Editing a nanobody against acylphosphatase

The target is acylphosphatase from Candidatus Beckwithbacteria: MKIIVSGRIQGVGFRYWLKGKFMELGIDGKVWNNDDGTVGVEFSAGSDPSKKLLGMLKQGPPLARVDKVTILKE

The starting nanobody, numbered sequentially along its chain, is: QVQLQESGGGLVQAGGSLRLSCAVSGSISSFEFMDWYRQAPGKQRELVASLPSGGGTLYADSVKGRFTITRDNAKNTVYLQMNSLKPEDTAVYYCHAEDSRKRSGSRPDEYWGQGTQVTVSS

Computed backbone of the complex, before any changes:
């Protein structure tokens, strides 16, 4: 699954927070900043842990404002 | 070409300590994450410690308070100090890095070391 997260999400500890969630859930995933101010996310789809993670992305960490979660590839 | 080389593994008695080193051919400051993973026989590889480029550290619950990840930018080396070792820490330990260089929609390049064996005897 490939995802783009939009909002006020860079510089708010988003990547650190998500890396911690990958560790907690046992998900092999990647998170990175894009030049356009969005955050890219990639992980294996189709399991209950991955559905839970998608819900967490829509909320983000406390300092973030998540405006949109766009799924590029399931 | 980026290469990662682990060293410092070996046999140690329970309660003992080891320091793993990961030498990087290149600047470690150019990586988004520098990580240590481990894989015990018959188990899935697990992330043990992570050192994000922006600061902070992450540890698996099983190693918190016992393991410490650090870096030396001048030596291009990442360390894992492992204290109060338990037989359950026996595994092959892998150094891992993710490139900070990005393109929209593309996952970063990642690099793995060959691994170093840690064996903790009771």

Every structure and binding outcome here comes from prediction, and none has been measured.

With L58A+K102R+G105Y, the binder's predicted hold on the target loosens sharply. In the starting design, L58 in CDR2 lies against the target's helix at Y16, K19 and G20. In CDR3, K102 rests on target N33, and the backbone of G105 hydrogen-bonds to target K2. The variant has no reliable docked structure. Trimming the leucine could cost helix contact, and tyrosine could crowd the glycine's space, but the three edits cannot be separated.

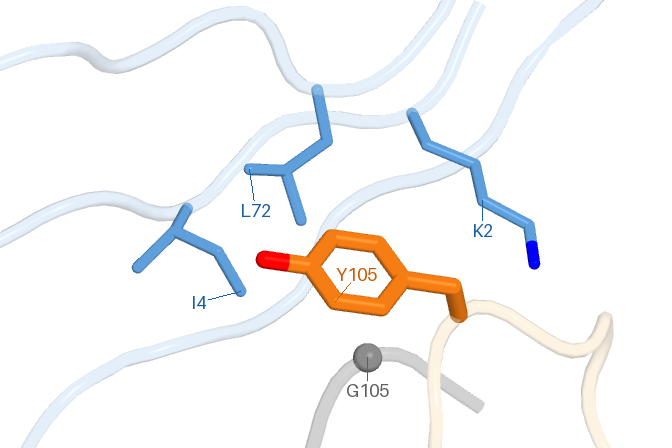
G105Y is laid onto the earlier design's pose near target K2, I4 and L72, with the old residue in gray, the new in orange and the target's in blue. Throughout, dashed lines are the polar contacts of just the one model drawn; a bond that most other predictions lack is treated as absent in the text.

If K102Y goes ahead, the incumbent, meaning the best design so far, is expected to be roughly matched as a binder. The lysine sits against target N33, while the tyrosine only grazes target N33 and D35, and binder F33 loses its contact with target V31. The ring seems to find little to hold in this setting, and the starting design stays.

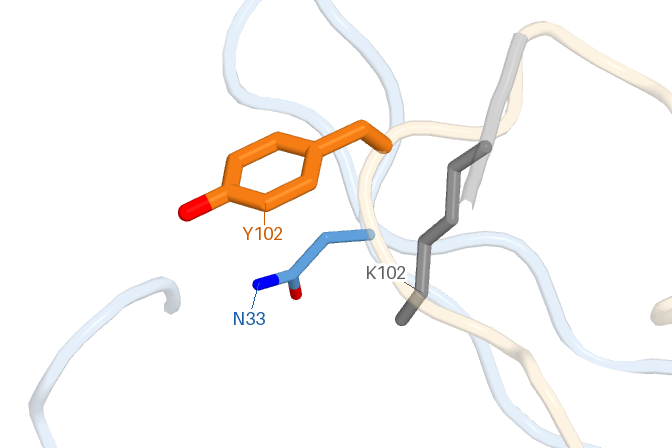
K102Y is shown beside target N33, with the old binder laid onto the new pose.

The sequence containing L58D+S104Y is predicted to bind far more loosely. Aspartate puts a charge where the binder's leucine covers the target helix, and burying a carboxylate is generally costly. Binder S104 only brushes target N34 and D36. With no trustworthy placement for the variant, the leucine's loss is the likelier cause, though the tyrosine may contribute.

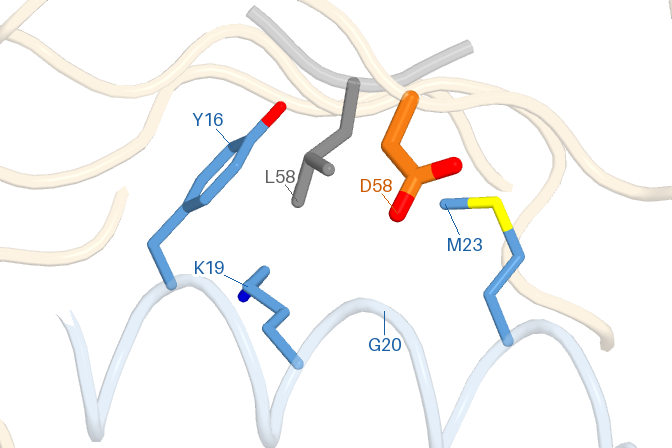
L58D is shown with target Y16, K19, G20 and M23.

Carrying F33S+D35T+H96K, the modelled complex appears much less stable than the incumbent, and its geometry is uncertain. Binder F33 in CDR1 normally nestles against target R15, K19 and V31, while the binder's D35 forms a salt bridge with that same K19. The edits remove both ring and charge, and put a lysine at binder position 96, which skims target K30. Each could plausibly hurt on such a positive surface.

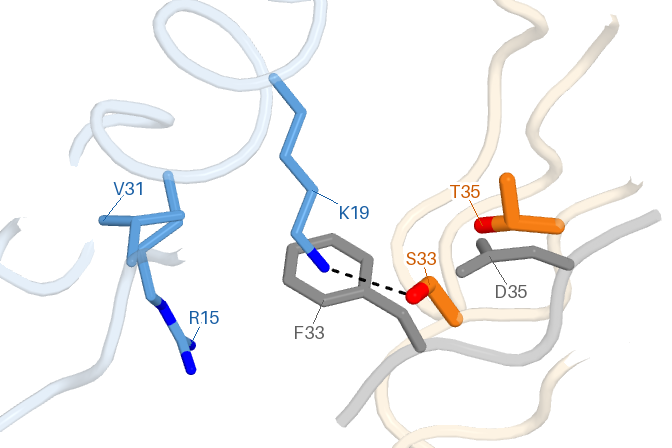
Binder edits F33S+D35T are shown with target R15, K19 and V31.

Relative to the incumbent, F33K+L58F makes the nanobody a far poorer predicted binder. No dependable pose emerges, so the old contacts are the only guide. Lysine would bring a positive charge between target R15 and K19, and phenylalanine may be too bulky for the leucine's seat over target G20.

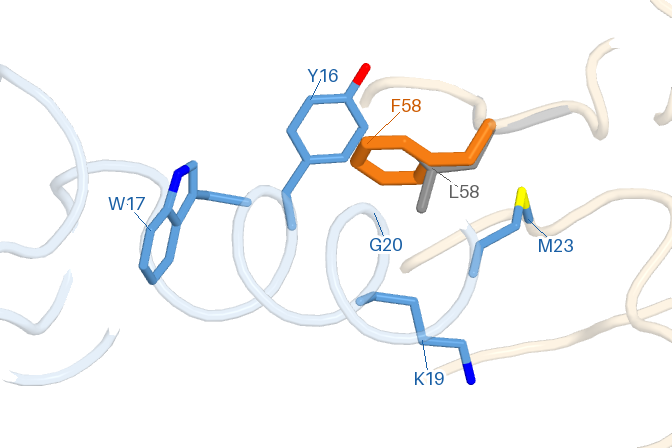
L58F is laid onto the earlier design's pose beside target Y16, W17, K19, G20 and M23.

With K102E, the computed hold on the target is essentially unchanged. Glutamate leans on target N33 just as lysine does. Since reversing the charge makes so little difference, this contact probably owes little to electrostatics. The edit is not kept.

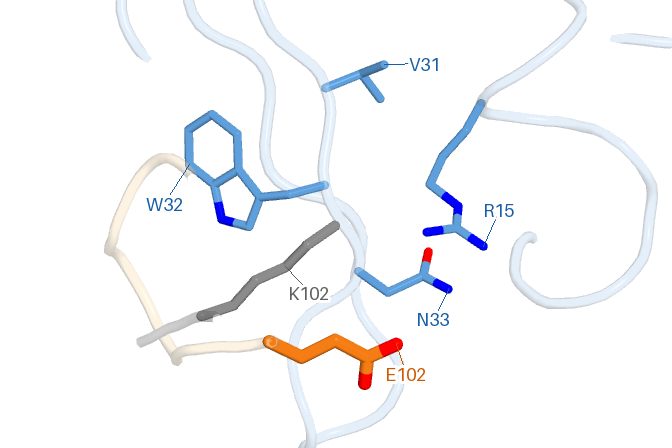
K102E is shown with target R15, V31, W32 and N33.

If F33Y goes ahead, the incumbent is predicted to remain the better binder by a wide margin. The edit adds just a hydroxyl to the ring that sits among target R15, K19 and V31, yet the binder can no longer be placed with confidence. A reasonable inference is that the site is snug, with no room or hydrogen-bond partner for a polar tip.

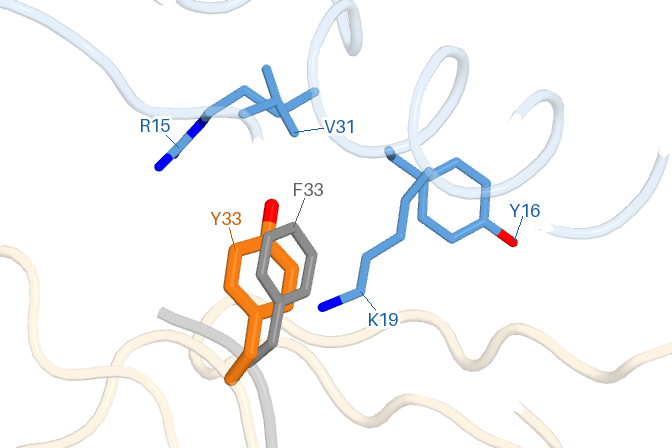
F33Y is shown with target R15, Y16, K19 and V31.

The sequence containing R103V+G105I+R107Y is expected to bind more loosely. In the incumbent, R107 lies along target K30, W32 and E42 and forms a salt bridge with E42, while binder R103 only skirts target W32 and N34. Tyrosine would relieve the like-charge pairing with target K30 but forfeit the bridge, and isoleucine might distort the backbone that bonds to target K2. The variant's pose is too uncertain to test either idea.

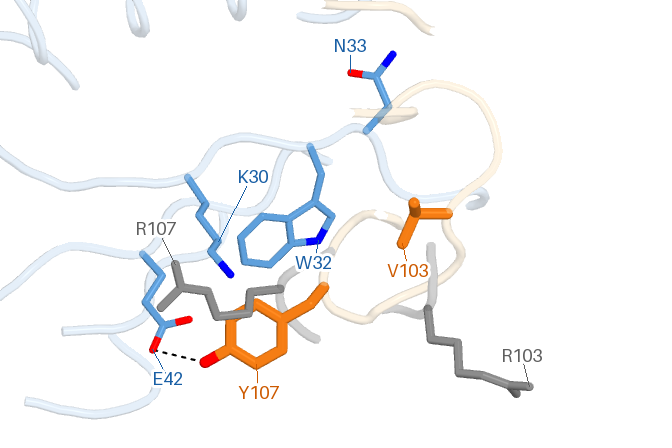
R103V+R107Y is shown with target K30, W32, N33 and E42.

Carrying F33W+S50R+K102I, the predicted complex appears far less stable than the incumbent and has no well-defined arrangement. Tryptophan needs more room at binder position 33, where even tyrosine fares badly. Binder S50 lies at the edge of target K19, so arginine there could add repulsion. Position 102 has been tolerant, making its isoleucine the least likely culprit.

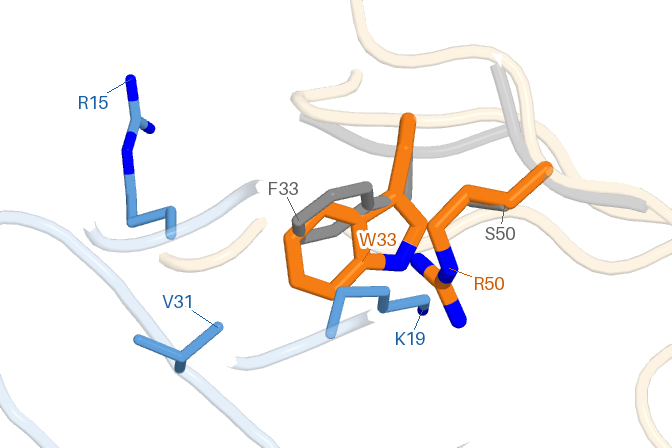
F33W+S50R is laid onto the earlier design's pose near target R15, K19 and V31.

Relative to the incumbent, E32Q makes the nanobody a better predicted binder. The CDR1 glutamate rests on target R15 and forms a salt bridge with it. Glutamine hydrogen-bonds to R15 and also to the backbone of target V31. An amide can donate hydrogen bonds as well as accept them, and the added backbone bond may outweigh the lost charge pair. E32Q is carried forward.

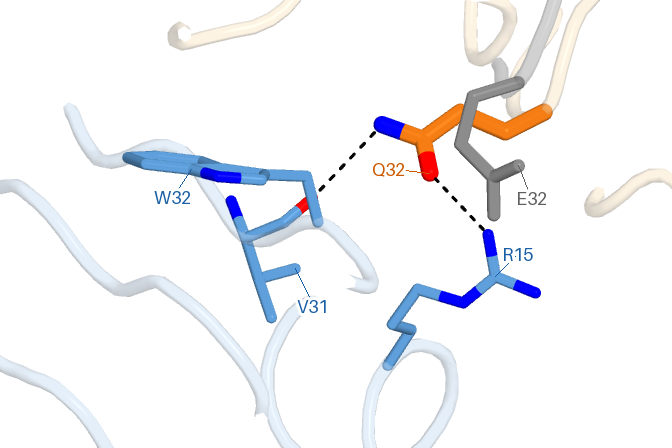
E32Q is shown with target R15, V31 and W32.

With G105F+R107D, the modelled grip becomes much weaker than the new incumbent's, and no convincing complex forms. Aspartate might suit target K30, but it is short and would repel target E42, the arginine's salt-bridge partner. Binder G105, now only lightly touching target W32 and N34, trades its flexibility for a large ring. Either edit could be responsible.

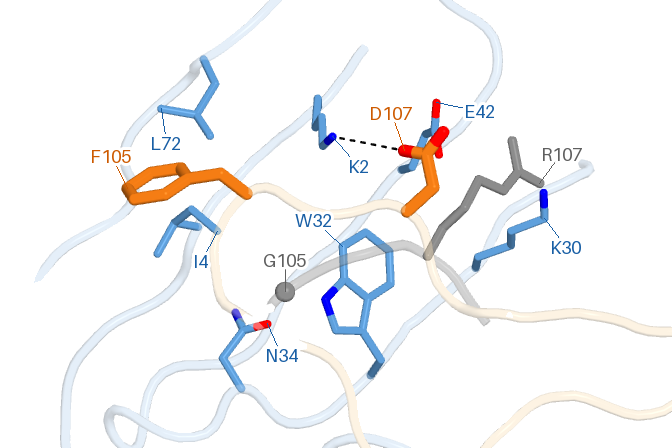
G105F+R107D is shown with target K2, I4, K30, W32, N34, E42 and L72.

If L58H+E98D goes ahead, the incumbent is expected to be much the better binder. Its E98 in CDR3 bridges both K19 and K30 of the target, and the shorter aspartate may not reach both. Histidine brings a polar ring to the leucine's patch on target Y16, K19, G20 and M23. Without a credible pose, the blame remains unassigned.

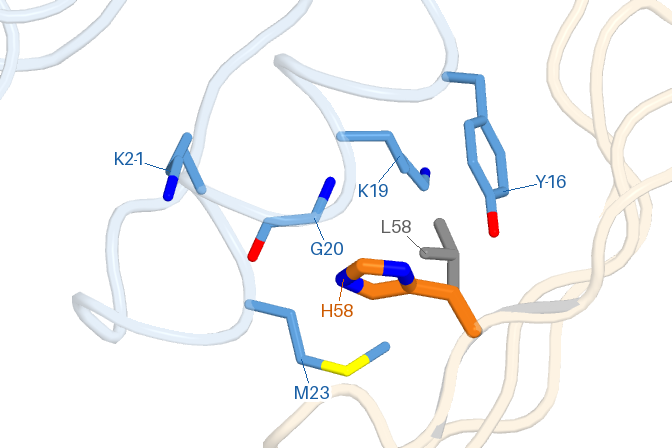
L58H is laid onto the earlier design's pose beside target Y16, K19, G20, K21 and M23.

The sequence containing Q32L+S100Y is computed to bind far more loosely, with no settled docking position. Leucine cannot make the glutamine's hydrogen bonds to target R15 and V31, which offers a simple explanation. Binder S100 has no consistent target contact, but a bulky tyrosine there could still disturb CDR3.

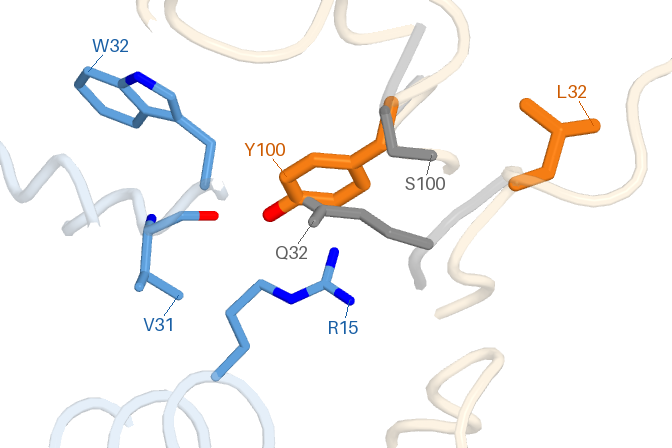
Q32L+S100Y is laid onto the earlier design's pose near target R15, V31 and W32.

Carrying L58M, the modelled complex appears about as stable as the incumbent. Methionine keeps the leucine's contacts with target K19 and M23 but gives up Y16 and G20. Target Y16 also loses its hydrogen bond to the backbone of binder T57, while gaining contact with binder F33 and hydrogen bonds to binder S53 and the G54 backbone. These exchanges seem to cancel, and leucine stays.

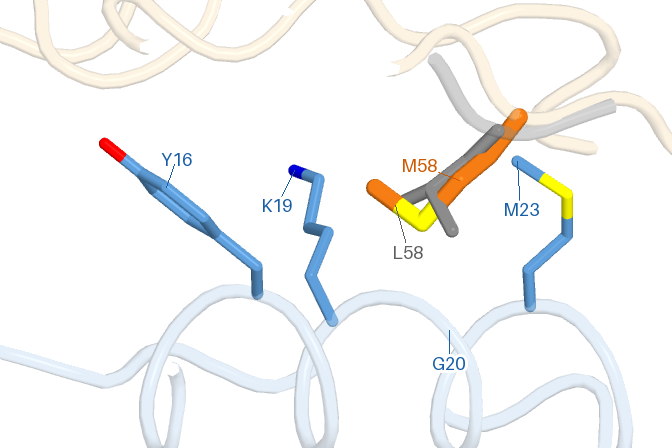
L58M is shown with target Y16, K19, G20 and M23.

Relative to the incumbent, P52F+K102Y makes the nanobody a far better predicted binder. In CDR2, proline touches target Y16, whereas phenylalanine covers both R15 and Y16. Binder K102 has no steady contact in the incumbent, but tyrosine lies across target N33, N34 and D35. Elsewhere, binder F33 exchanges target V31 for Y16, the binder's G105 backbone bonds to target N34, and binder R107 loses its packing against target E42.

K102Y alone made little difference earlier, so the phenylalanine may supply the gain or help seat the tyrosine. However, P52F is never tried alone, and E32Q has arrived in between. Both edits are carried forward.

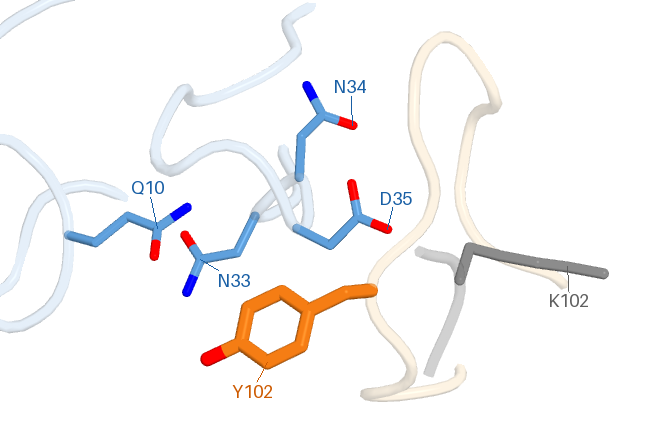
K102Y is shown with target Q10, N33, N34 and D35, with the old binder laid onto the new pose.

With Y59L+S100A+S106D, the predicted hold on the target tightens. Before and after, binder position 59 only grazes target M23, position 100 has no steady partner, and position 106 hydrogen-bonds through its backbone to target W32. These contacts do not explain the gain, and all three edits are kept together.

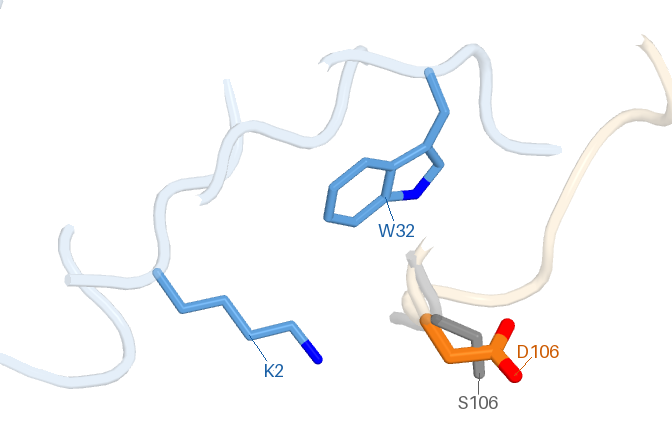
S106D is shown with target K2 and W32.

The best design overall carries E32Q+P52F+Y59L+S100A+K102Y+S106D. It is predicted to bind far better than the start, with a confidently modelled interface, and its sequence is: QVQLQESGGGLVQAGGSLRLSCAVSGSISSFQFMDWYRQAPGKQRELVASLFSGGGTLLADSVKGRFTITRDNAKNTVYLQMNSLKPEDTAVYYCHAEDARYRSGDRPDEYWGQGTQVTVSS

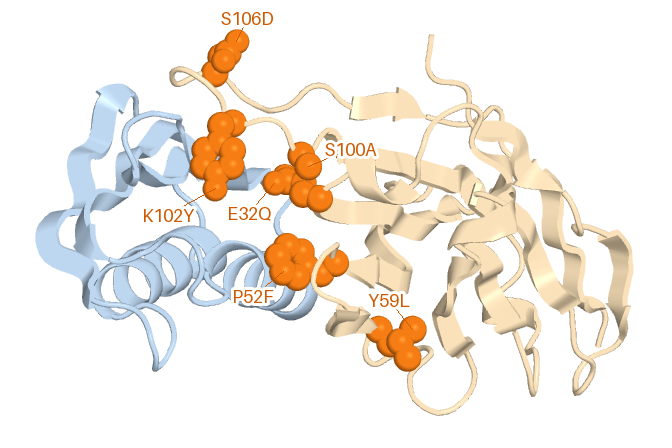
The whole final complex is shown with the target in pale blue, the binder in pale orange and the side chains that differ from the start as orange spheres.

Against the target helix spanning R15 to M23, the predictions favor closely fitted hydrophobic side chains: phenylalanine at binder positions 33 and 52, and leucine or methionine at 58, with framework L47 and A60 touching target M23. At binder position 32, they prefer glutamine, which can bond to both target R15 and the V31 backbone, over glutamate.

The favored design also meets the target's charges, with binder D35, E98 and E110 pairing with the lysines at target positions 19 and 30, and binder R107 with target E42. Its CDR3 lies over target W32, secured by backbone hydrogen bonds, and its Y102, in the company of F52, covers target N33 to D35.

The clearest thing to avoid is tyrosine at binder position 33. On the less direct evidence of combined edits, the predictions also discourage other replacements of binder F33, small, polar or aromatic residues at 58, leucine at 32, bulk at 105, and edits that disturb the salt bridges or add positive charge beside the target's lysines.